Design review of an antibody Fv against a TrmB domain protein

The site on this target, a transcription regulator TrmB N-terminal domain-containing protein from Chloroflexota, poses a problem of mixed chemistry. Its helices present arginines among hydrophobic side chains, while a nearby strand and loop carry a run of acidic residues. An antibody spanning both has to accommodate opposite charges and the nonpolar surface between them.

Target sequence: MFGSKQGKQQRLDQYEALLAETPLTAAELAYRLGVPRSTVIRDLPLLEERGLLLSEDEEGRLHMFRRWW

Starting Fv: VH: QVQLQQWGAGLLKPSETLSLTCAVYGGSVSSNTWSWIRQPPGKGLEWIGEINPNGSPDYNPSLKSRVTMSVDTSKNQFSLKVSSVTAADTAVYFCARDDDILAPMDVWGKGTTVTVSS VL: QSVLTQPPSASGTPGQRVSISCSGSSSKTGILGVWWYQQLPGTAPKLLIFENKKRPSGVPDRFSGSKSGTSASLAISGLRSEDEADYYCAADVLGEAQIVFGTGTKVTVL

All structures and binding effects here are computed estimates that only experiment could confirm. Numbering runs sequentially along each chain, without an antibody scheme. Antibody residues are marked heavy or light, and all others belong to the target. Each round mutates the parent, the best design so far.

In round 1, with light Glu51Leu and light Gly95Met, predicted binding drops. Light Leu51 rests against target Thr25 as the glutamate does. Light Met95 reaches Pro45 but loses the glycine's backbone hydrogen bond to Ile41, and light Leu94 shifts from Leu44 to Ile41. The lost bond is a plausible cost, though neither mutation is tested alone.

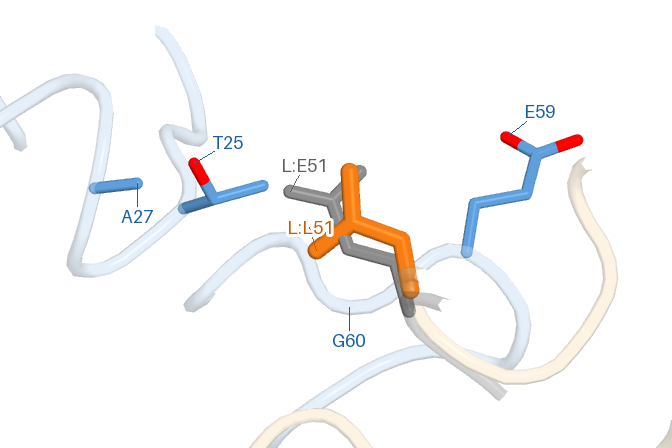
Light Glu51Leu, with the old side chain gray, the new one orange, and target Thr25, Ala27, Glu59 and Gly60 blue. The close-ups each come from a single predicted structure, whose polar contacts are dashed; some don't hold up in repeat predictions, and the text doesn't count them.

Round 2 combines light Leu32Asn with light Gly95Asp, and computed affinity sinks far below the parent's. In the parent, light Leu32 lies against target Glu56 and Leu62, and light Gly95 bonds to Ile41. The variant has no reliable placement, so the fate of those contacts is unknown.

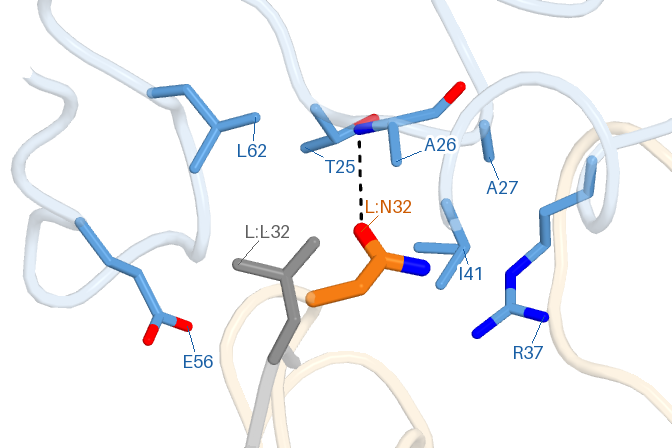
Light Leu32Asn near target Ala26, Ile41, Glu56 and Leu62.

In round 3, light Gly33Lys with light Ala97Ser is a large loss for predicted binding. The parent's glycine makes a backbone hydrogen bond to target Glu56, and its alanine touches Arg42. Lysine may not fit so close an approach, but the new complex is too uncertain to tell.

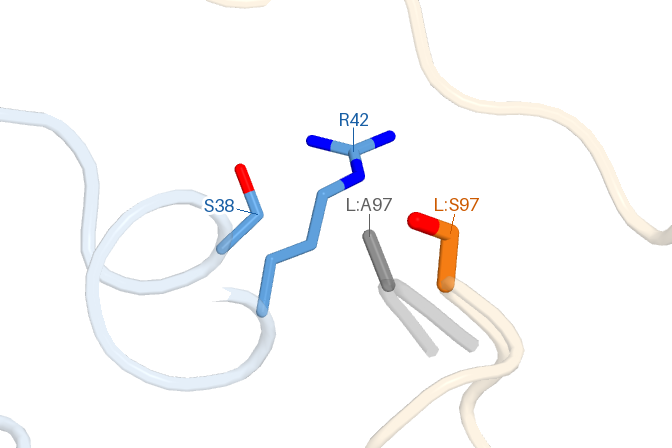
Light Ala97Ser, overlaid on the parent's pose, beside target Ser38 and Arg42.

For round 4, modeling suggests that heavy Glu50Asp with light Gly95Ala loosens binding. Heavy Glu50 only grazes target Arg37 and Ser38, whereas light Gly95 bonds to the Ile41 backbone. Even a methyl group might disturb that bond, although no dependable structure is available to check this.

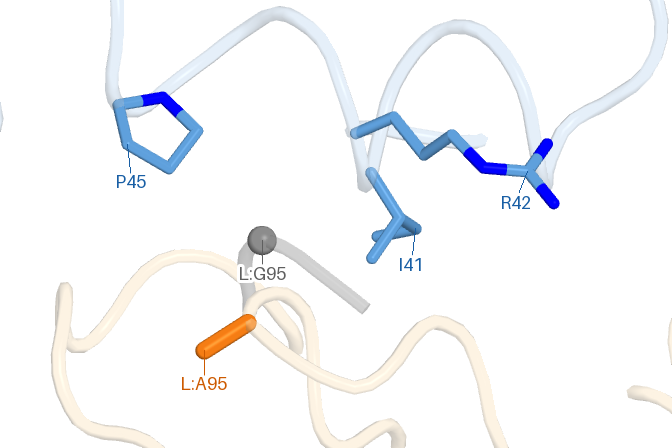
Light Gly95Ala, overlaid on the parent's pose, with target Ile41, Arg42 and Pro45.

In round 5, given heavy Ile101Pro and light Glu51Asp, predicted binding rises. The isoleucine has no stable partner, but the proline settles against target Ala27 and Tyr31, and its ring may also stiffen the loop. The shorter light Asp51 eases away from Thr25 and only brushes it and Glu58 to Gly60. The new helix packing may explain the gain, and both mutations carry forward.

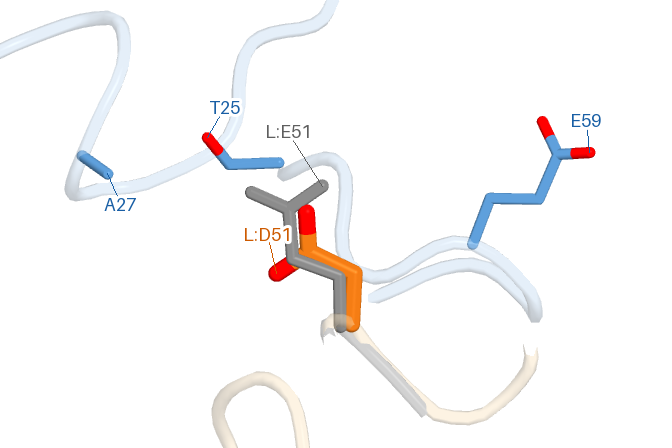
Light Glu51Asp near target Thr25, Ala27 and Glu59.

Round 6 brings heavy Asp58Asn and light Asn52Arg, and expected affinity falls far below the parent's. Heavy Asp58 hydrogen-bonds to target Ser38 and forms a salt bridge with Arg42, which a neutral amide cannot reproduce. Light Asn52 hydrogen-bonds to Glu56. Both polar sites change together, and the variant cannot be placed with confidence.

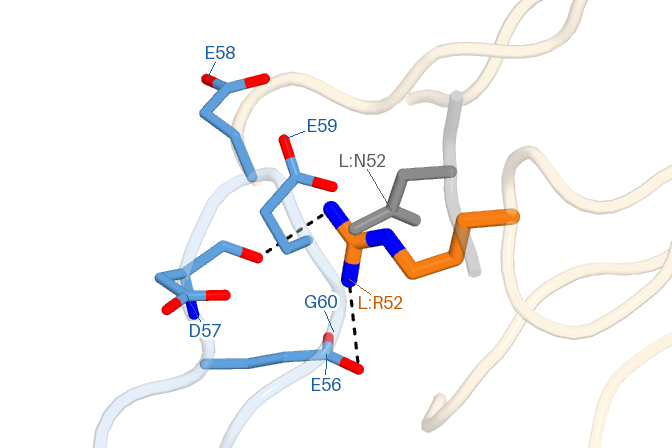
Light Asn52Arg beside the target stretch from Glu56 to Gly60.

In round 7, light Leu32Arg with light Gly95Glu is a severe loss for modeled binding. The leucine now sits loosely among target Ala26, Ile41, Glu56 and Leu62, and the glycine still bonds to Ile41. Long, charged replacements may crowd these spots, but their contacts are unresolved.

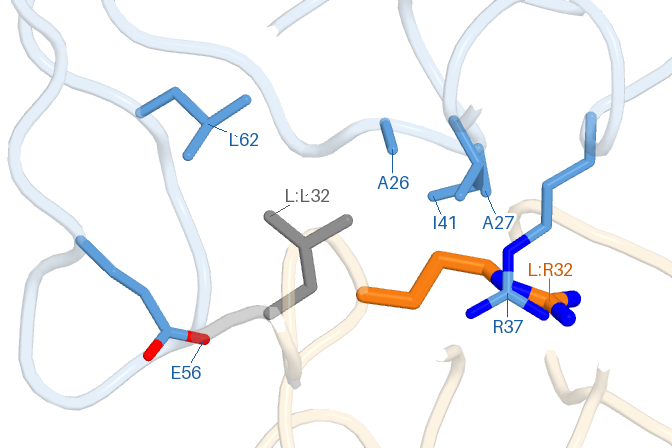
Light Leu32Arg, overlaid on the parent's pose, among target Ala26, Ile41, Glu56 and Leu62.

The modeled complex in round 8 suggests that light Leu32His with light Leu94Ile leaves binding about unchanged. Histidine fits more closely than leucine against target Ala26, Ile41 and Leu62, and hydrogen-bonds to Glu56 and the Ala26 backbone. Heavy Glu50 also gains a bond to Ser38. Light Ile94 keeps Pro45 but gives up Leu44, so gains and losses may cancel. The parent stays.

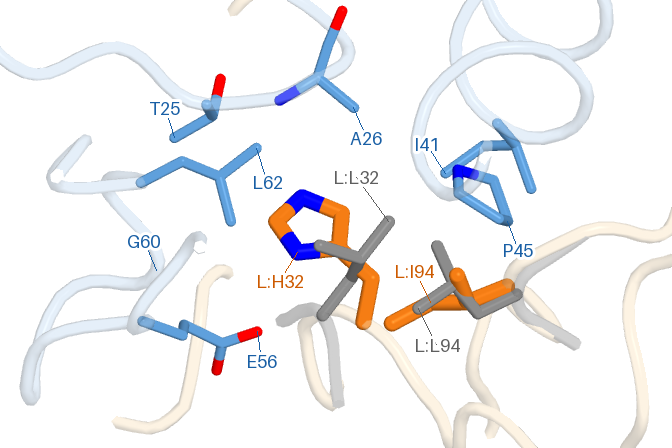
Light Leu32His and light Leu94Ile with target Ala26, Ile41, Pro45, Glu56 and Leu62.

In round 9, with heavy Glu50Thr and light Leu32Arg, predicted binding drops sharply. Threonine loses the glutamate's faint contact with target Ser38. Light Arg32 meets Ile41 and pairs with Glu56, while light Lys53 gains a salt bridge to Glu59 and loses packing against Glu58. These contacts do not explain so large a fall.

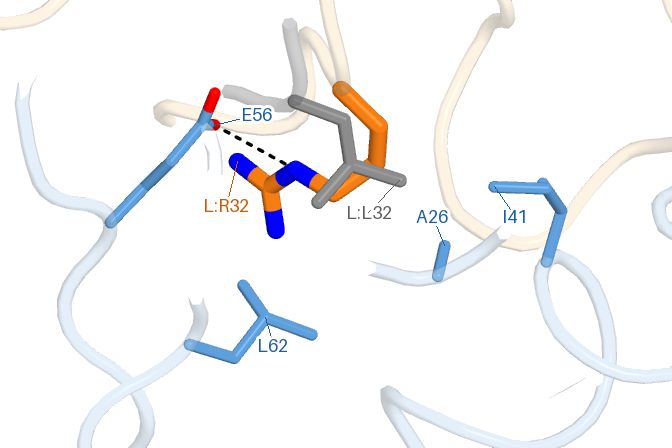
Light Leu32Arg among target Ala26, Ile41, Glu56 and Leu62.

Round 10 pairs heavy Glu50Tyr with light Gly95Trp, and computed affinity ends up far beneath the parent's. Tyrosine makes fuller contact with target Ser38, but tryptophan forfeits the backbone bond to Ile41 and finds no lasting partner. This fits the idea that the light-chain loop needs glycine to approach the helix.

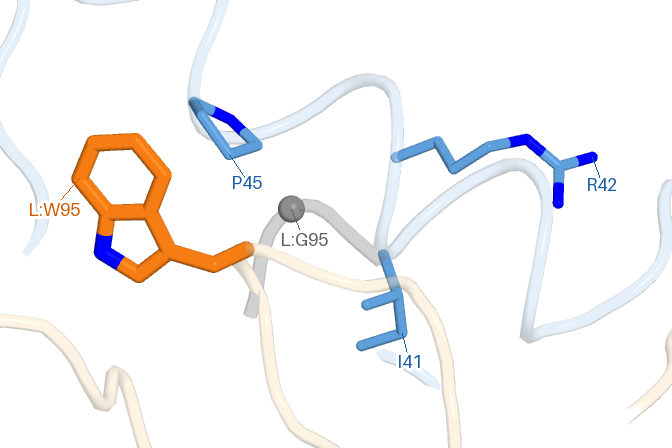
Light Gly95Trp near target Ile41, Arg42 and Pro45.

In round 11, light Asp92Ile with light Ala97Trp is a major loss for predicted binding. The aspartate touches target Ile41 and pairs with Arg37, and the alanine skims Ser38 and Arg42. Removing the countercharge and adding a bulky ring could each hurt, though the variant's binding geometry is uncertain.

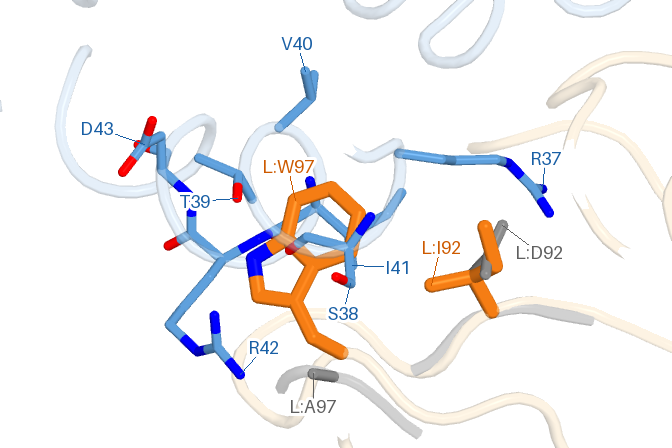
Light Asp92Ile and light Ala97Trp, overlaid on the parent's pose, along target Arg37 to Asp43.

For round 12, the model suggests that light Asp51Lys with light Asn52Pro greatly loosens binding. The lysine, like the aspartate, stays at the fringe of target Thr25 and Glu59. Proline has no hydrogen-bond donor and loses the asparagine's bond to Glu56, a likely cost. Light Lys53 also stops packing against Glu59.

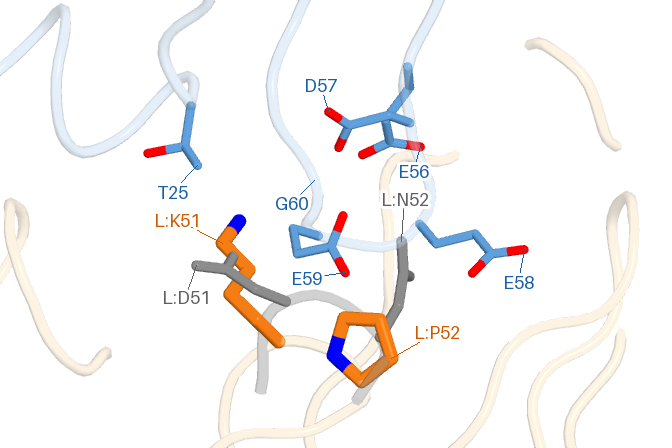
Light Asp51Lys and light Asn52Pro with target Thr25 and Glu56 to Gly60.

In round 13, given heavy Ser56Arg and light Leu94Phe, predicted binding rises. Phenylalanine keeps the leucine's contacts with target Leu44 and Pro45, and light Ile31 gains one with Leu54. Heavy Arg56 replaces an unengaged serine and sits near the similarly charged Arg42. The broader ring may cover the hydrophobic patch well enough to outweigh any repulsion. Both mutations enter the parent.

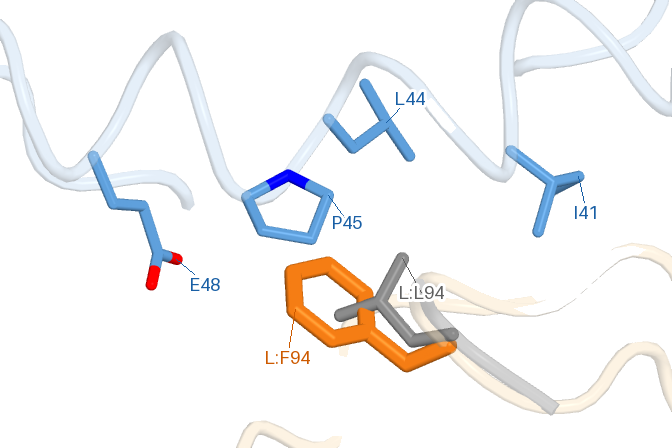
Light Leu94Phe with target Ile41, Leu44, Pro45 and Glu48.

Round 14 introduces heavy Asn52Phe and light Asn52Arg, and expected affinity sinks far below the parent's. Heavy Phe52 retains contact with target Pro36. Light Arg52 trades hydrogen bonds to Glu56 and the Glu58 backbone for a Glu56 salt bridge and packing against Glu59 and Gly60. Light Gly33 loses its own bond to Glu56, so the longer side chain may upset a closely fitted network, despite new heavy-chain contacts with Ala30, Pro36 and Arg37.

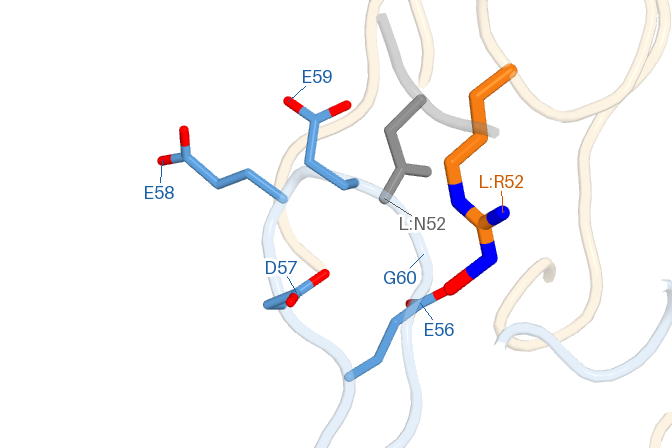
Light Asn52Arg alongside target Glu56, Asp57, Glu58, Glu59 and Gly60.

In round 15, light Thr29Asn with light Asp51Arg is a loss for computed binding. Light position 29 has no steady partner in either form. The arginine reaches further than aspartate, meeting target Thr25 and bonding to the Glu59 backbone, but it also approaches Arg61. That repulsion may contribute, along with packing lost elsewhere at Ile41, Leu54 and Glu58.

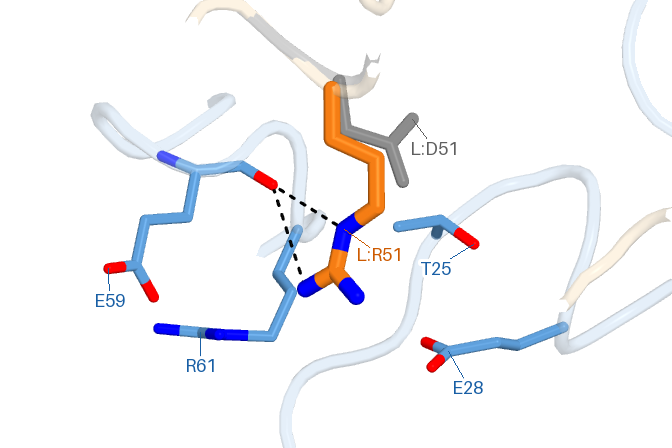
Light Asp51Arg near target Thr25, Glu28, Glu59 and Arg61.

The modeled complex in round 16 suggests that light Gly30Arg with light Lys53Arg tightens binding. Where glycine merely brushes target Glu56, light Arg30 forms a salt bridge with Glu48 and bonds to the Leu54 backbone. Light Arg53 extends the lysine's pairing with Glu58 to Glu59, and light Phe94 now touches Glu48. Broad guanidinium groups appear to suit these acids, offsetting some lost packing and the approach of light Lys54 to Arg61. Both mutations are kept, with their separate shares unknown.

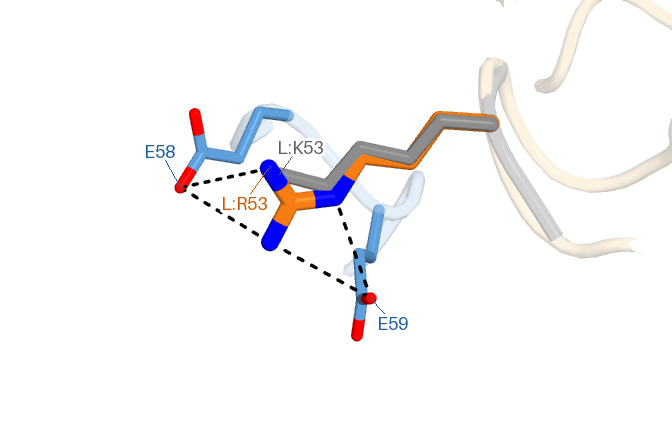
Light Lys53Arg beside target Glu58 and Glu59.

In round 17, with heavy Asp98Ser and heavy Asp100Asn, predicted binding stays about level. Serine gives up a salt bridge to target Arg37, while heavy position 100 makes only glancing contacts around Ala27 and Arg37 either way. Light Lys54 no longer sits close to Arg61, which may compensate, or light Asp92 may be partner enough for Arg37. The parent is retained.

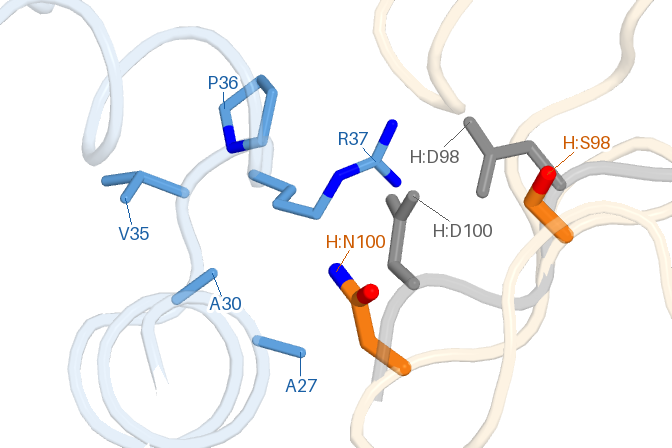
Heavy Asp98Ser and heavy Asp100Asn with target Ala27, Ala30, Val35, Pro36 and Arg37.

The best design is the round 16 variant, predicted to bind far better than the starting Fv. It carries heavy Ser56Arg, heavy Ile101Pro, light Gly30Arg, light Glu51Asp, light Lys53Arg and light Leu94Phe.

Final Fv: VH: QVQLQQWGAGLLKPSETLSLTCAVYGGSVSSNTWSWIRQPPGKGLEWIGEINPNGRPDYNPSLKSRVTMSVDTSKNQFSLKVSSVTAADTAVYFCARDDDPLAPMDVWGKGTTVTVSS VL: QSVLTQPPSASGTPGQRVSISCSGSSSKTRILGVWWYQQLPGTAPKLLIFDNRKRPSGVPDRFSGSKSGTSASLAISGLRSEDEADYYCAADVFGEAQIVFGTGTKVTVL

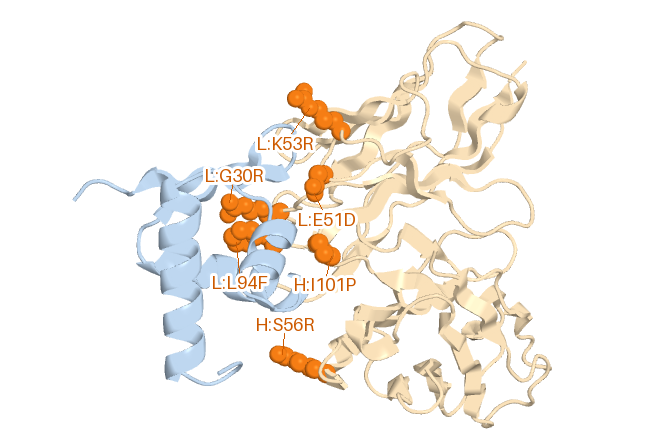
The final complex, with the target pale blue, the antibody pale orange, and side chains changed from the start as orange spheres.

The predictions favor a binder that matches charge locally, although paired mutations make each single-position preference an inference. Target Arg37 and Arg42 are met by acids at light 92 and heavy 58, with heavy Glu50 bonding to Ser38, while the acid at heavy 98 appears more dispensable. Target Glu48, Glu58 and Glu59 are best served by arginines at light 30 and light 53. The nonpolar surfaces favor proline at heavy 101 against Tyr31 and an aromatic ring at light 94 over Leu44 and Pro45.

Close approaches call for small residues: glycine at light 95 for the Ile41 backbone, and glycine at light 33 with asparagine at light 52 for Glu56. Every variant that replaces one of these is predicted to bind less well. At light 32, leucine or histidine appears acceptable, whereas variants with asparagine or arginine fare much worse. The predictions also argue against positive side chains at light 51 and light 52, even with target acids nearby, since a new polar contact may not repay the disturbance to those already in place.